Biochemist: The target is TsaE from Betaproteobacteria, a protein involved in making the tRNA modification threonylcarbamoyladenosine.

Its sequence is: MHVLNDTPTVCFLPDEAATLAAGAALAGCLQPGMVLTLQGDLGAGKTTFSRGLLRALGVTGRIKSPSYSLVEPYVVSNLYLYHFDFYRFEDAEEWQESGFREYFHADSICLVEWPEKAAGSLPEPDLALRLNWSGEGRELQVRALSPAGAACLNRFPLAG

The starting design is a 64-residue minibinder: MRFSPEERERLAHLARYYRLALRALAQEAESGEDGLFSTPESIERAAVSIGRFFRSLRRQALLQ

Backbone model:
Amino acid sequence: MHVLNDTPTVCFLPDEAATLAAGAALAGCLQPGMVLTLQGDLGAGKTTFSRGLLRALGVTGRIKSPSYSLVEPYVVSNLYLYHFDFYRFEDAEEWQESGFREYFHADSICLVEWPEKAAGSLPEPDLALRLNWSGEGRELQVRALSPAGAACLNRFPLAG
Amino acid sequence: MRFSPEERERLAHLARYYRLALRALAQEAESGEDGLFSTPESIERAAVSIGRFFRSLRRQALLQ
């Protein structure tokens, strides 16, 4: 028996509004300290998903793309939200020396787009998400990689 | 028709997620930074789509 289920939860998202709503819905089951990764093709809706998630966690105002800065921080009450985008990431050695590990702590939720570009430099995520084109819409796959991730998915209606 | 305790819990979770999705939509419409939901027509389409999406989740949550 496997401790964690390696079969992903799969749902179909017909458009960008559903993608926003899915991000908001997942945000509702997250807990401080969680790390999420988000993979998928360019243009498949990762930014829309990320915005829905951040908005639902309480972020208002401007949500800036972290493509050039690598990370965008947000603080909502006592929760630190870190949105990473490694799309333009080129230098893993320099990133290792930057103190990036300080972003991953018990009072943070970290959302990491394009995690494969920083492979080996990131902690093990609690949830691994993949967003792919599927016909005229998208398919969202969510895989729990930790007990905290599994508990989150147990509360998420899509996991049913 | 009466819902089981498990069904009630699933519906309560779904209702919370619907509220979060509507809040996210409202905040996106108000942000001004992304034109994705900035026209009356796009906002109306988004609201309809979110409703259809969560009706689908409701069906899954209750098991027809």

Where does it sit on the target?

Structural biologist: All structures and effects on binding here are computed predictions, and none is measured. The binder's two helices and their connecting loop cover an alanine-rich target helix running from E16 to C29. The site extends to a neighbouring helix bearing R51 and R55, the loop after it, and the target's C-terminal stretch from R155 onward.

Biochemist: The first step is Y17L, in the binder's first helix. What happens?

Structural biologist: Predicted affinity is far lower. Binder Y17 lies against target A25, G28 and P157 and hydrogen bonds to the backbone of R155. Leucine cannot make that bond, but the variant has no reliable placement on the target, so the cause is uncertain.

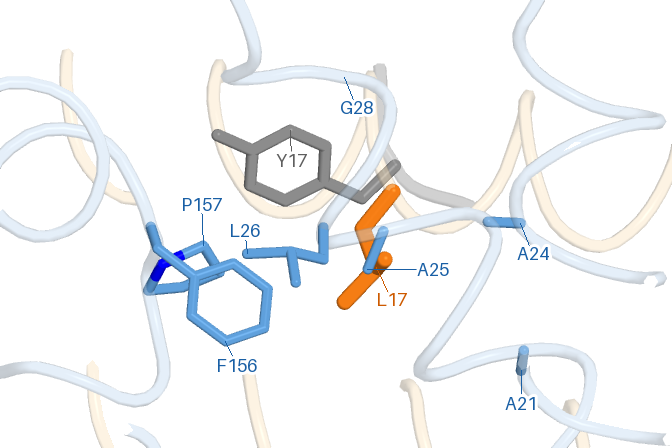
Y17L is overlaid on the earlier pose, with the old side chain gray, the new one orange and target residues, including A25, G28 and P157, blue. Each close-up shows one of several predicted models, with close polar atoms joined by dashes; some don't hold up in repeat predictions, and the text doesn't count them.

Biochemist: What about a polar residue there, Y17N?

Structural biologist: That is also predicted to diminish binding greatly, and no convincing complex emerges. Asparagine can form hydrogen bonds, but it is probably too short and polar to cover the surface under the tyrosine ring. The starting design remains the running best.

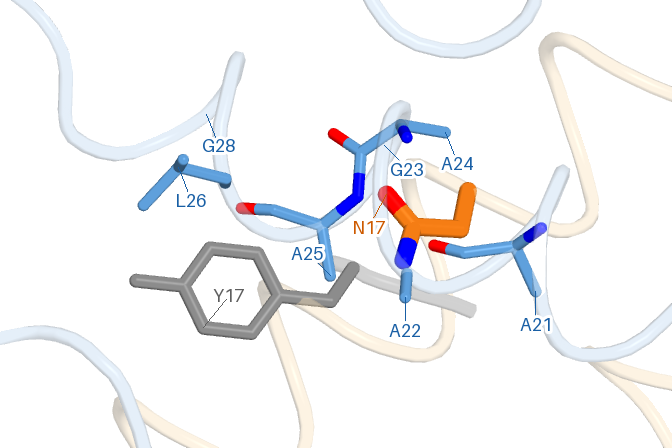
Y17N is overlaid on the earlier pose near target A24, A25 and G28.

Biochemist: How does F53W, in the second helix, fare?

Structural biologist: Predicted affinity is far higher, and this becomes the running best. Tryptophan keeps phenylalanine's contacts with target L13, A18, A21, A22 and L158 and adds P14. Its broader ring plausibly covers more of this shallow, nonpolar patch.

Elsewhere, binder L25 meets target L20, binder F37 meets target E16, and binder E33 forms a salt bridge with target R55. Binder L20 and F54 lose touch with target A24 and A21, respectively.

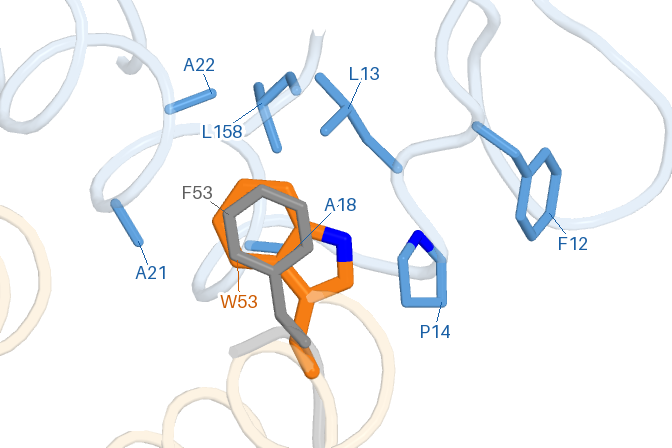
F53W is shown with target L13, P14, A18, A21, A22 and L158.

Biochemist: With W53 carried forward, what does L36F do in the binder's loop?

Structural biologist: Predicted affinity is essentially unchanged. Either side chain rests against target E16, so the ring finds no new partner, and binder E28 loses its packing against target R55. The running best keeps leucine.

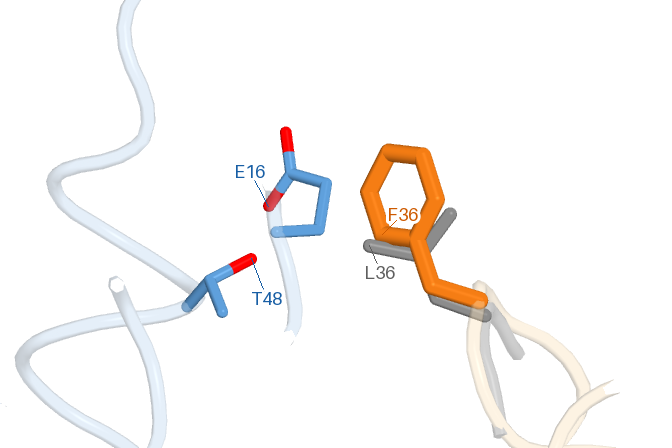
L36F appears beside target E16 and T48.

Biochemist: And A21I, in the first helix?

Structural biologist: It is predicted to diminish binding sharply. Binder A21 faces the target's own A21, and such an alanine pair lets helices approach closely. The variant cannot be placed with confidence; my inference is that branched isoleucine needs more room than the gap offers.

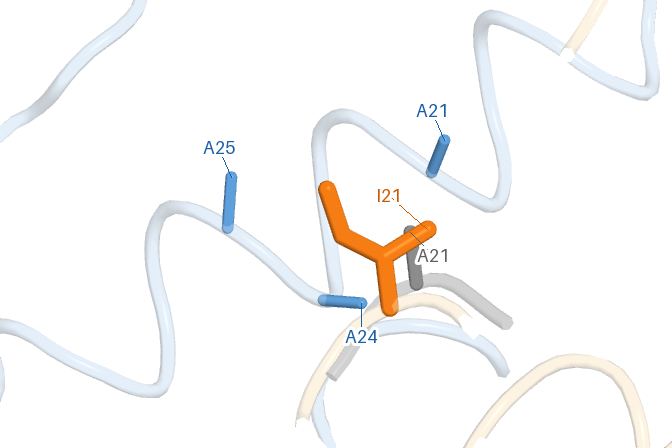
A21I is shown opposite target A21, A24 and A25.

Biochemist: E28D keeps the charge, farther along that helix. What is the result?

Structural biologist: Much lower predicted affinity. In the running best, E28 forms salt bridges with target R51 and R55 while packing against both and against target L20. Aspartate retains the salt bridges but loses the packing, which suggests that glutamate's extra methylene matters beyond simply delivering a charge. Binder Q27 also leaves target R55, and binder L36 replaces F37 against target T48.

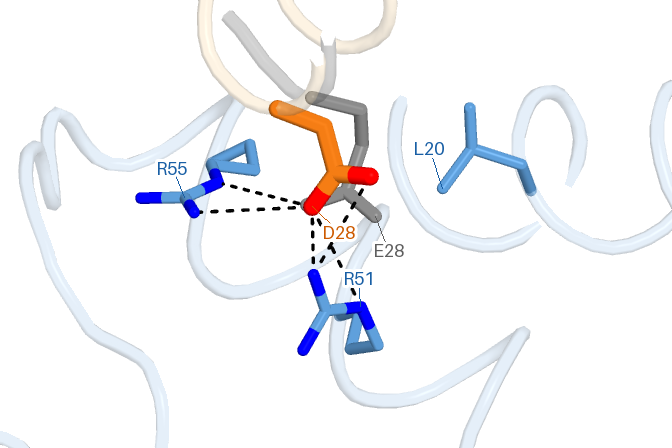
E28D is drawn with target L20, R51 and R55.

Biochemist: What follows from W53I?

Structural biologist: Predicted affinity drops a long way. Of the patch that tryptophan spans, from target L13 across to L158, isoleucine reaches only A18. Binder A24 gains target L20, but binder I50 loses target A21, and target R55 loses both its packing with binder E28 and its salt bridge with binder E33. The cost may come from these wider shifts as well as the smaller footprint.

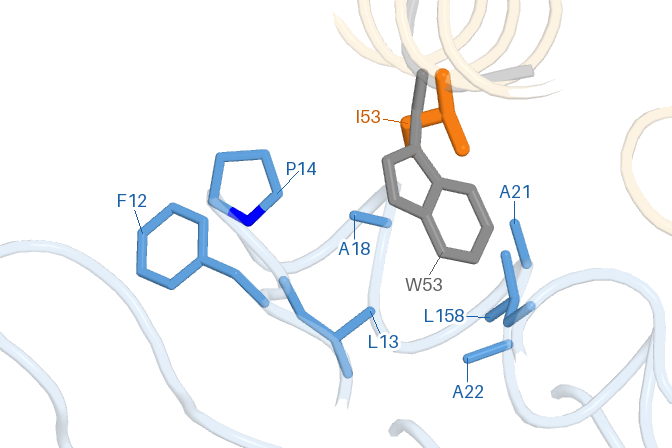
W53I is shown among target L13, P14, A18, A21, A22 and L158.

Biochemist: How about S49H, a turn earlier in the second helix?

Structural biologist: This substitution is predicted to diminish binding greatly. Binder S49 hydrogen bonds to target D15, just before the alanine-rich helix begins. With histidine there is no dependable arrangement to inspect, though a bulky ring may be unable to reproduce the small hydroxyl's close approach.

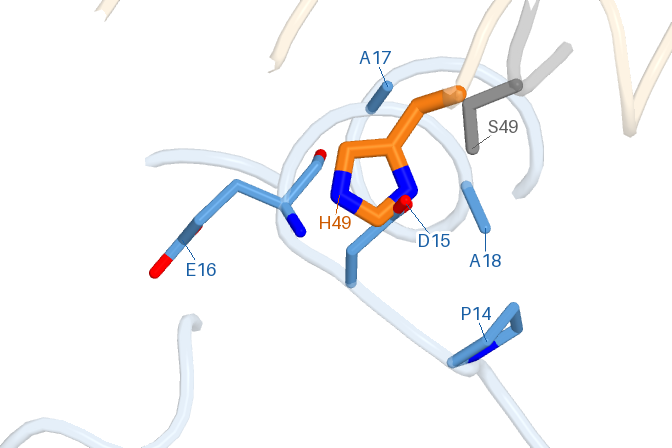
S49H is superimposed on the earlier pose near target P14, D15 and E16.

Biochemist: What does L20K do in the first helix?

Structural biologist: Predicted affinity is much lower. Binder L20 makes a nonpolar contact with target A56, whereas the lysine variant has no well-defined docking position. A positive charge is probably unwelcome on that surface, where it could shed water without finding an acidic partner.

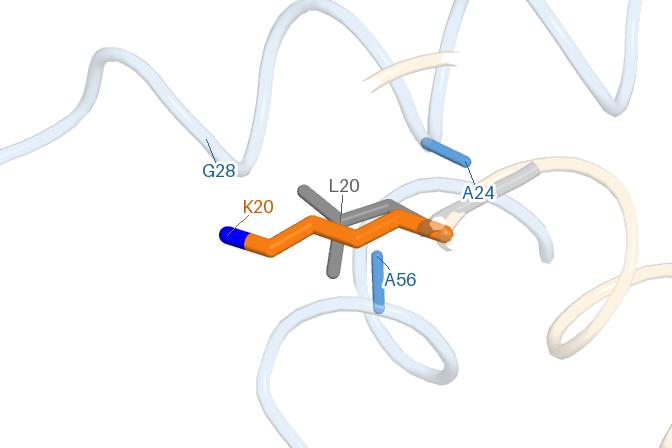
L20K appears with target A24, G28 and A56.

Biochemist: Back at binder position 21, what about A21Y?

Structural biologist: It brings a large fall in predicted affinity. Tyrosine puts a long aromatic group where a methyl meets target A21, and the complex becomes uncertain. As with isoleucine, crowding is the likely explanation.

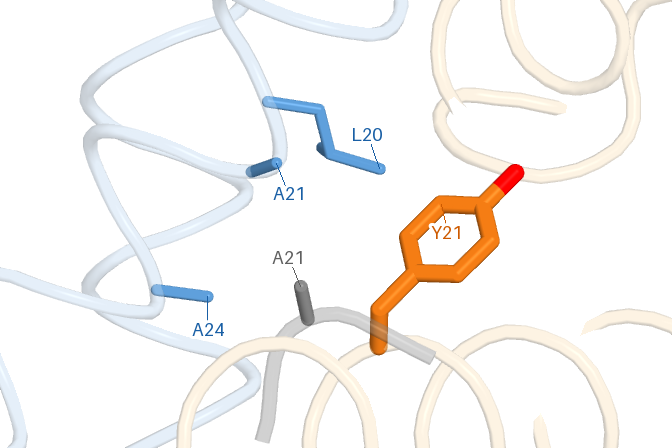
A21Y is laid over the earlier pose beside target L20, A21 and A24.

Biochemist: The next step is I50K, in the second helix. How does it compare?

Structural biologist: Predicted affinity is far below that of the running best. Binder I50 covers target A17 and A21, whose methyl groups suit a hydrocarbon partner. Lysine yields no trustworthy pose, perhaps because those alanines offer nothing to offset its charge.

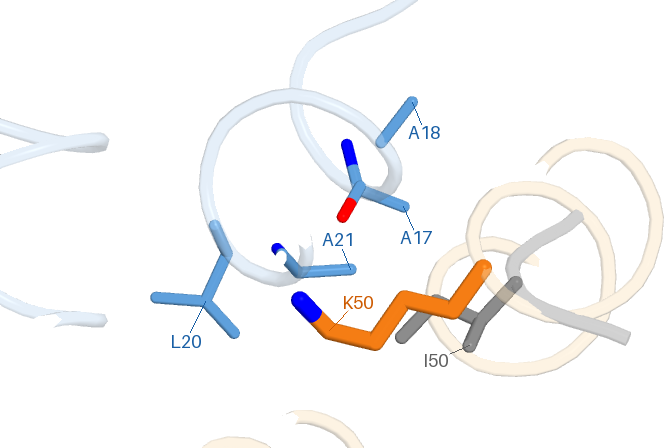
I50K is overlaid on the earlier pose near target A17, A18, L20 and A21.

Biochemist: And R23L, which removes a charge from the first helix?

Structural biologist: Predicted binding stays about level. Neither arginine nor leucine makes a lasting contact with the target, which probably explains the indifference. Binder L20 regains target A24 without evident benefit, and the substitution is not carried forward.

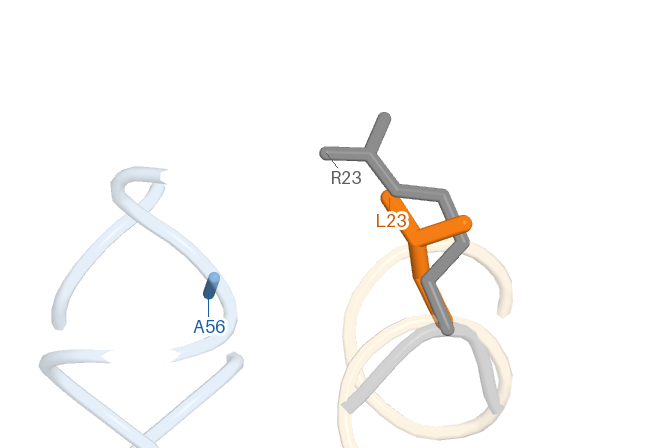
R23L is shown with target A56.

Biochemist: What happens with F37L in the loop?

Structural biologist: Predicted affinity is lower. Binder F37 nestles against target E16, A17, L20 and T48, while leucine holds no consistent contact. The ring seems to supply the reach and breadth needed to touch both target helices from the loop, so F37 stays.

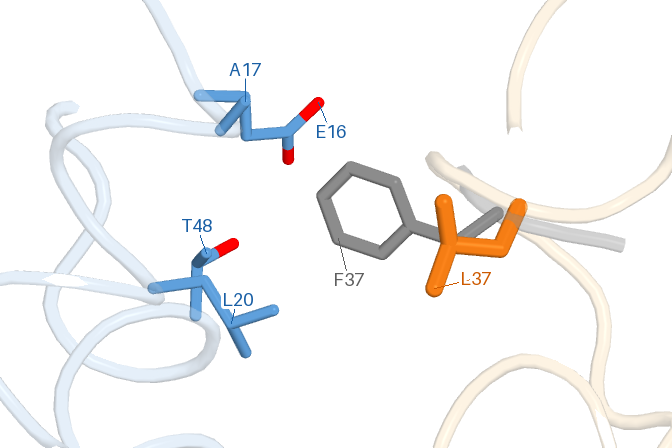
F37L is drawn with target E16, A17, L20 and T48.

Biochemist: What about L57V, late in the second helix?

Structural biologist: There is no appreciable change in predicted affinity. Valine preserves leucine's contact with target L158 and adds P157, while binder A24 picks up target L20. Either aliphatic side chain appears adequate beside the target's tail, and the running best retains L57.

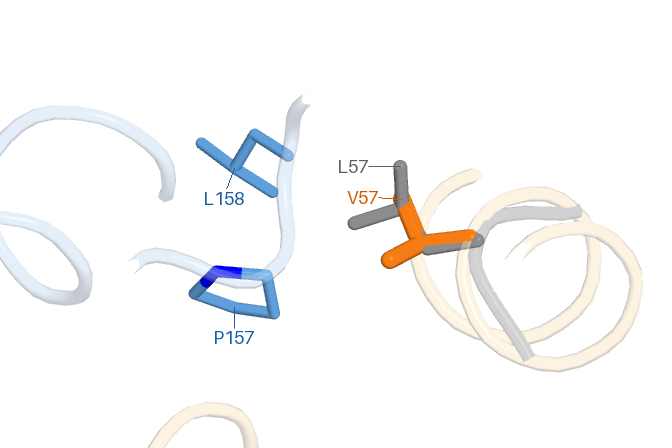
L57V appears next to target P157 and L158.

Biochemist: How does A21F turn out?

Structural biologist: It is predicted to diminish binding substantially. Phenylalanine still touches target A21, and binder Y17 gains target C29. However, binder E33 loses its salt bridge to target R55, and binder F37 parts from target T48. Accommodating the ring may disturb the loop's fit, consistent with every larger residue tried here faring poorly.

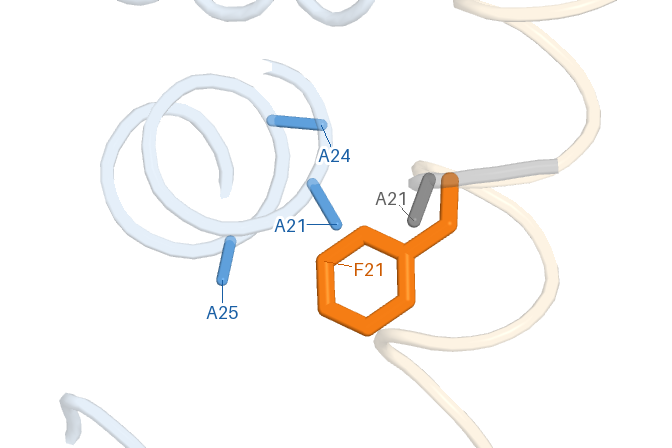
A21F is shown facing target A21, A24 and A25.

Biochemist: What does Y17L do now that the binder carries W53?

Structural biologist: Here it is predicted to boost binding, giving a new running best. Leucine keeps target A25, G28 and P157 and adds C29, while giving up tyrosine's contacts with R155 and F156. The target's R155 backbone now hydrogen bonds to binder H13 instead. Binder L57 gains target P157, although binder E28 and W53 stop packing against target R55 and L158, respectively.

This variant differs from the first step's only at position 53. Perhaps tryptophan anchors the binder well enough for leucine to settle into this nonpolar patch, whereas the F53 design depends on tyrosine.

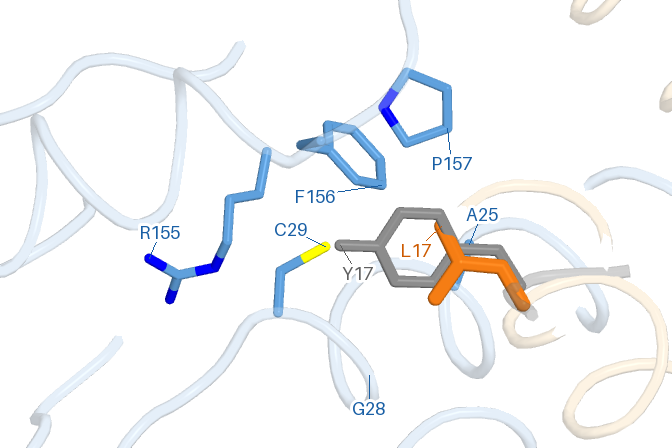
Y17L is shown with target A25, G28, C29, R155, F156 and P157.

Biochemist: With L17 carried forward, what is the effect of W53L?

Structural biologist: Predicted affinity is about the same, and W53 stays. Leucine touches only target A18, losing L13, A21 and A22, so the contacts do not explain the result. Isoleucine has that same small footprint yet fares much worse. The difference could reflect leucine's greater ease in a helix or the presence of binder L17; these variants do not separate the two.

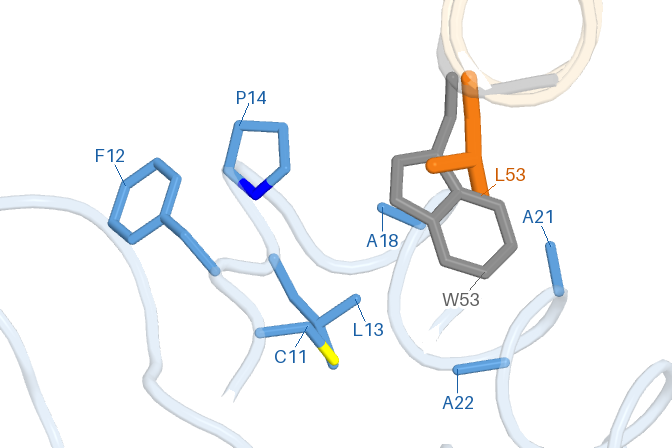
W53L is drawn among target L13, A18, A21 and A22.

Biochemist: And H13V, in the first helix?

Structural biologist: It leaves predicted binding roughly where it is. Valine only grazes target R155 and loses histidine's hydrogen bond to its backbone. Binder L20 and L57 also lose target A56 and P157, respectively. In possible compensation, binder W53 regains target L158 and hydrogen bonds to the backbone of target F12, while binder Q64 bonds to the backbone of target A159. The running best keeps H13.

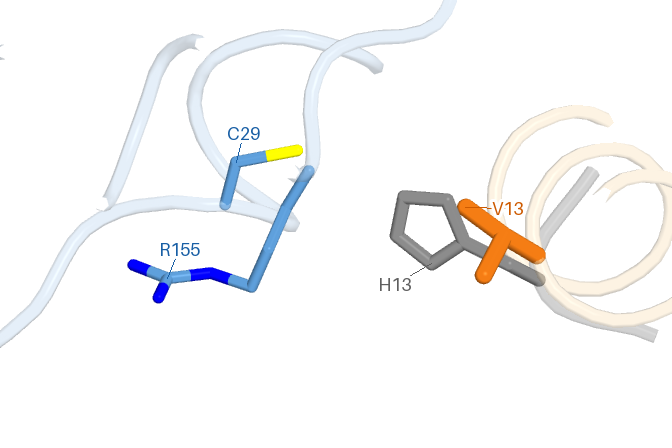
H13V appears beside target C29 and R155.

Biochemist: Which design comes out best overall?

Structural biologist: The one carrying Y17L+F53W, with a confidently modelled interface and far higher predicted affinity than the start.

Its sequence is: MRFSPEERERLAHLARLYRLALRALAQEAESGEDGLFSTPESIERAAVSIGRWFRSLRRQALLQ

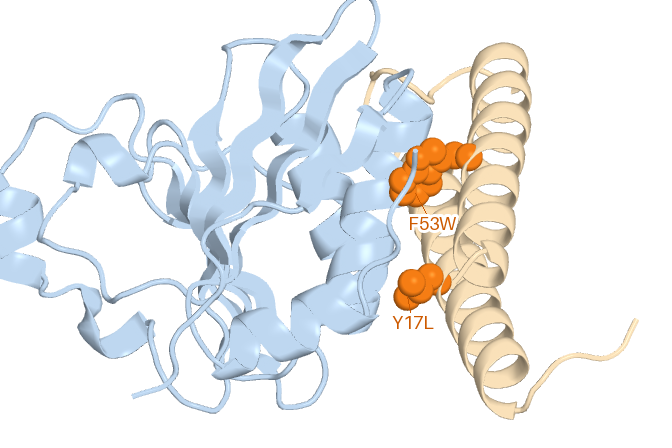
The whole final complex shows the target in pale blue and the binder in pale orange, with the Y17L+F53W side chains as orange spheres.

Biochemist: So what does this target want from a binder?

Structural biologist: The predictions favor close, nonpolar coverage of its alanine-rich helix. On the binder, that means a small alanine at 21, hydrophobic L20 and I50, and an aromatic F37 in the loop. Tryptophan at 53 with leucine at 17 is the favored pairing, but these positions need judging together: L17 helps alongside W53 and hurts alongside F53, and leucine at 53 does about as well as tryptophan when L17 is present.

Around that core, the predictions favor a small hydrogen-bonding serine at binder 49 for target D15, and glutamate's full length at binder 28 for target R51 and R55. Binder E33 also pairs with those arginines and target R62, though no step tests it directly. Binder positions 13, 23, 36 and 57 tolerate the substitutions tried. The changes to avoid are added bulk at 21, histidine at 49, lysine at 20 or 50, and shortening at 28 or 37, along with asparagine at 17 and isoleucine at 53 in the backgrounds examined.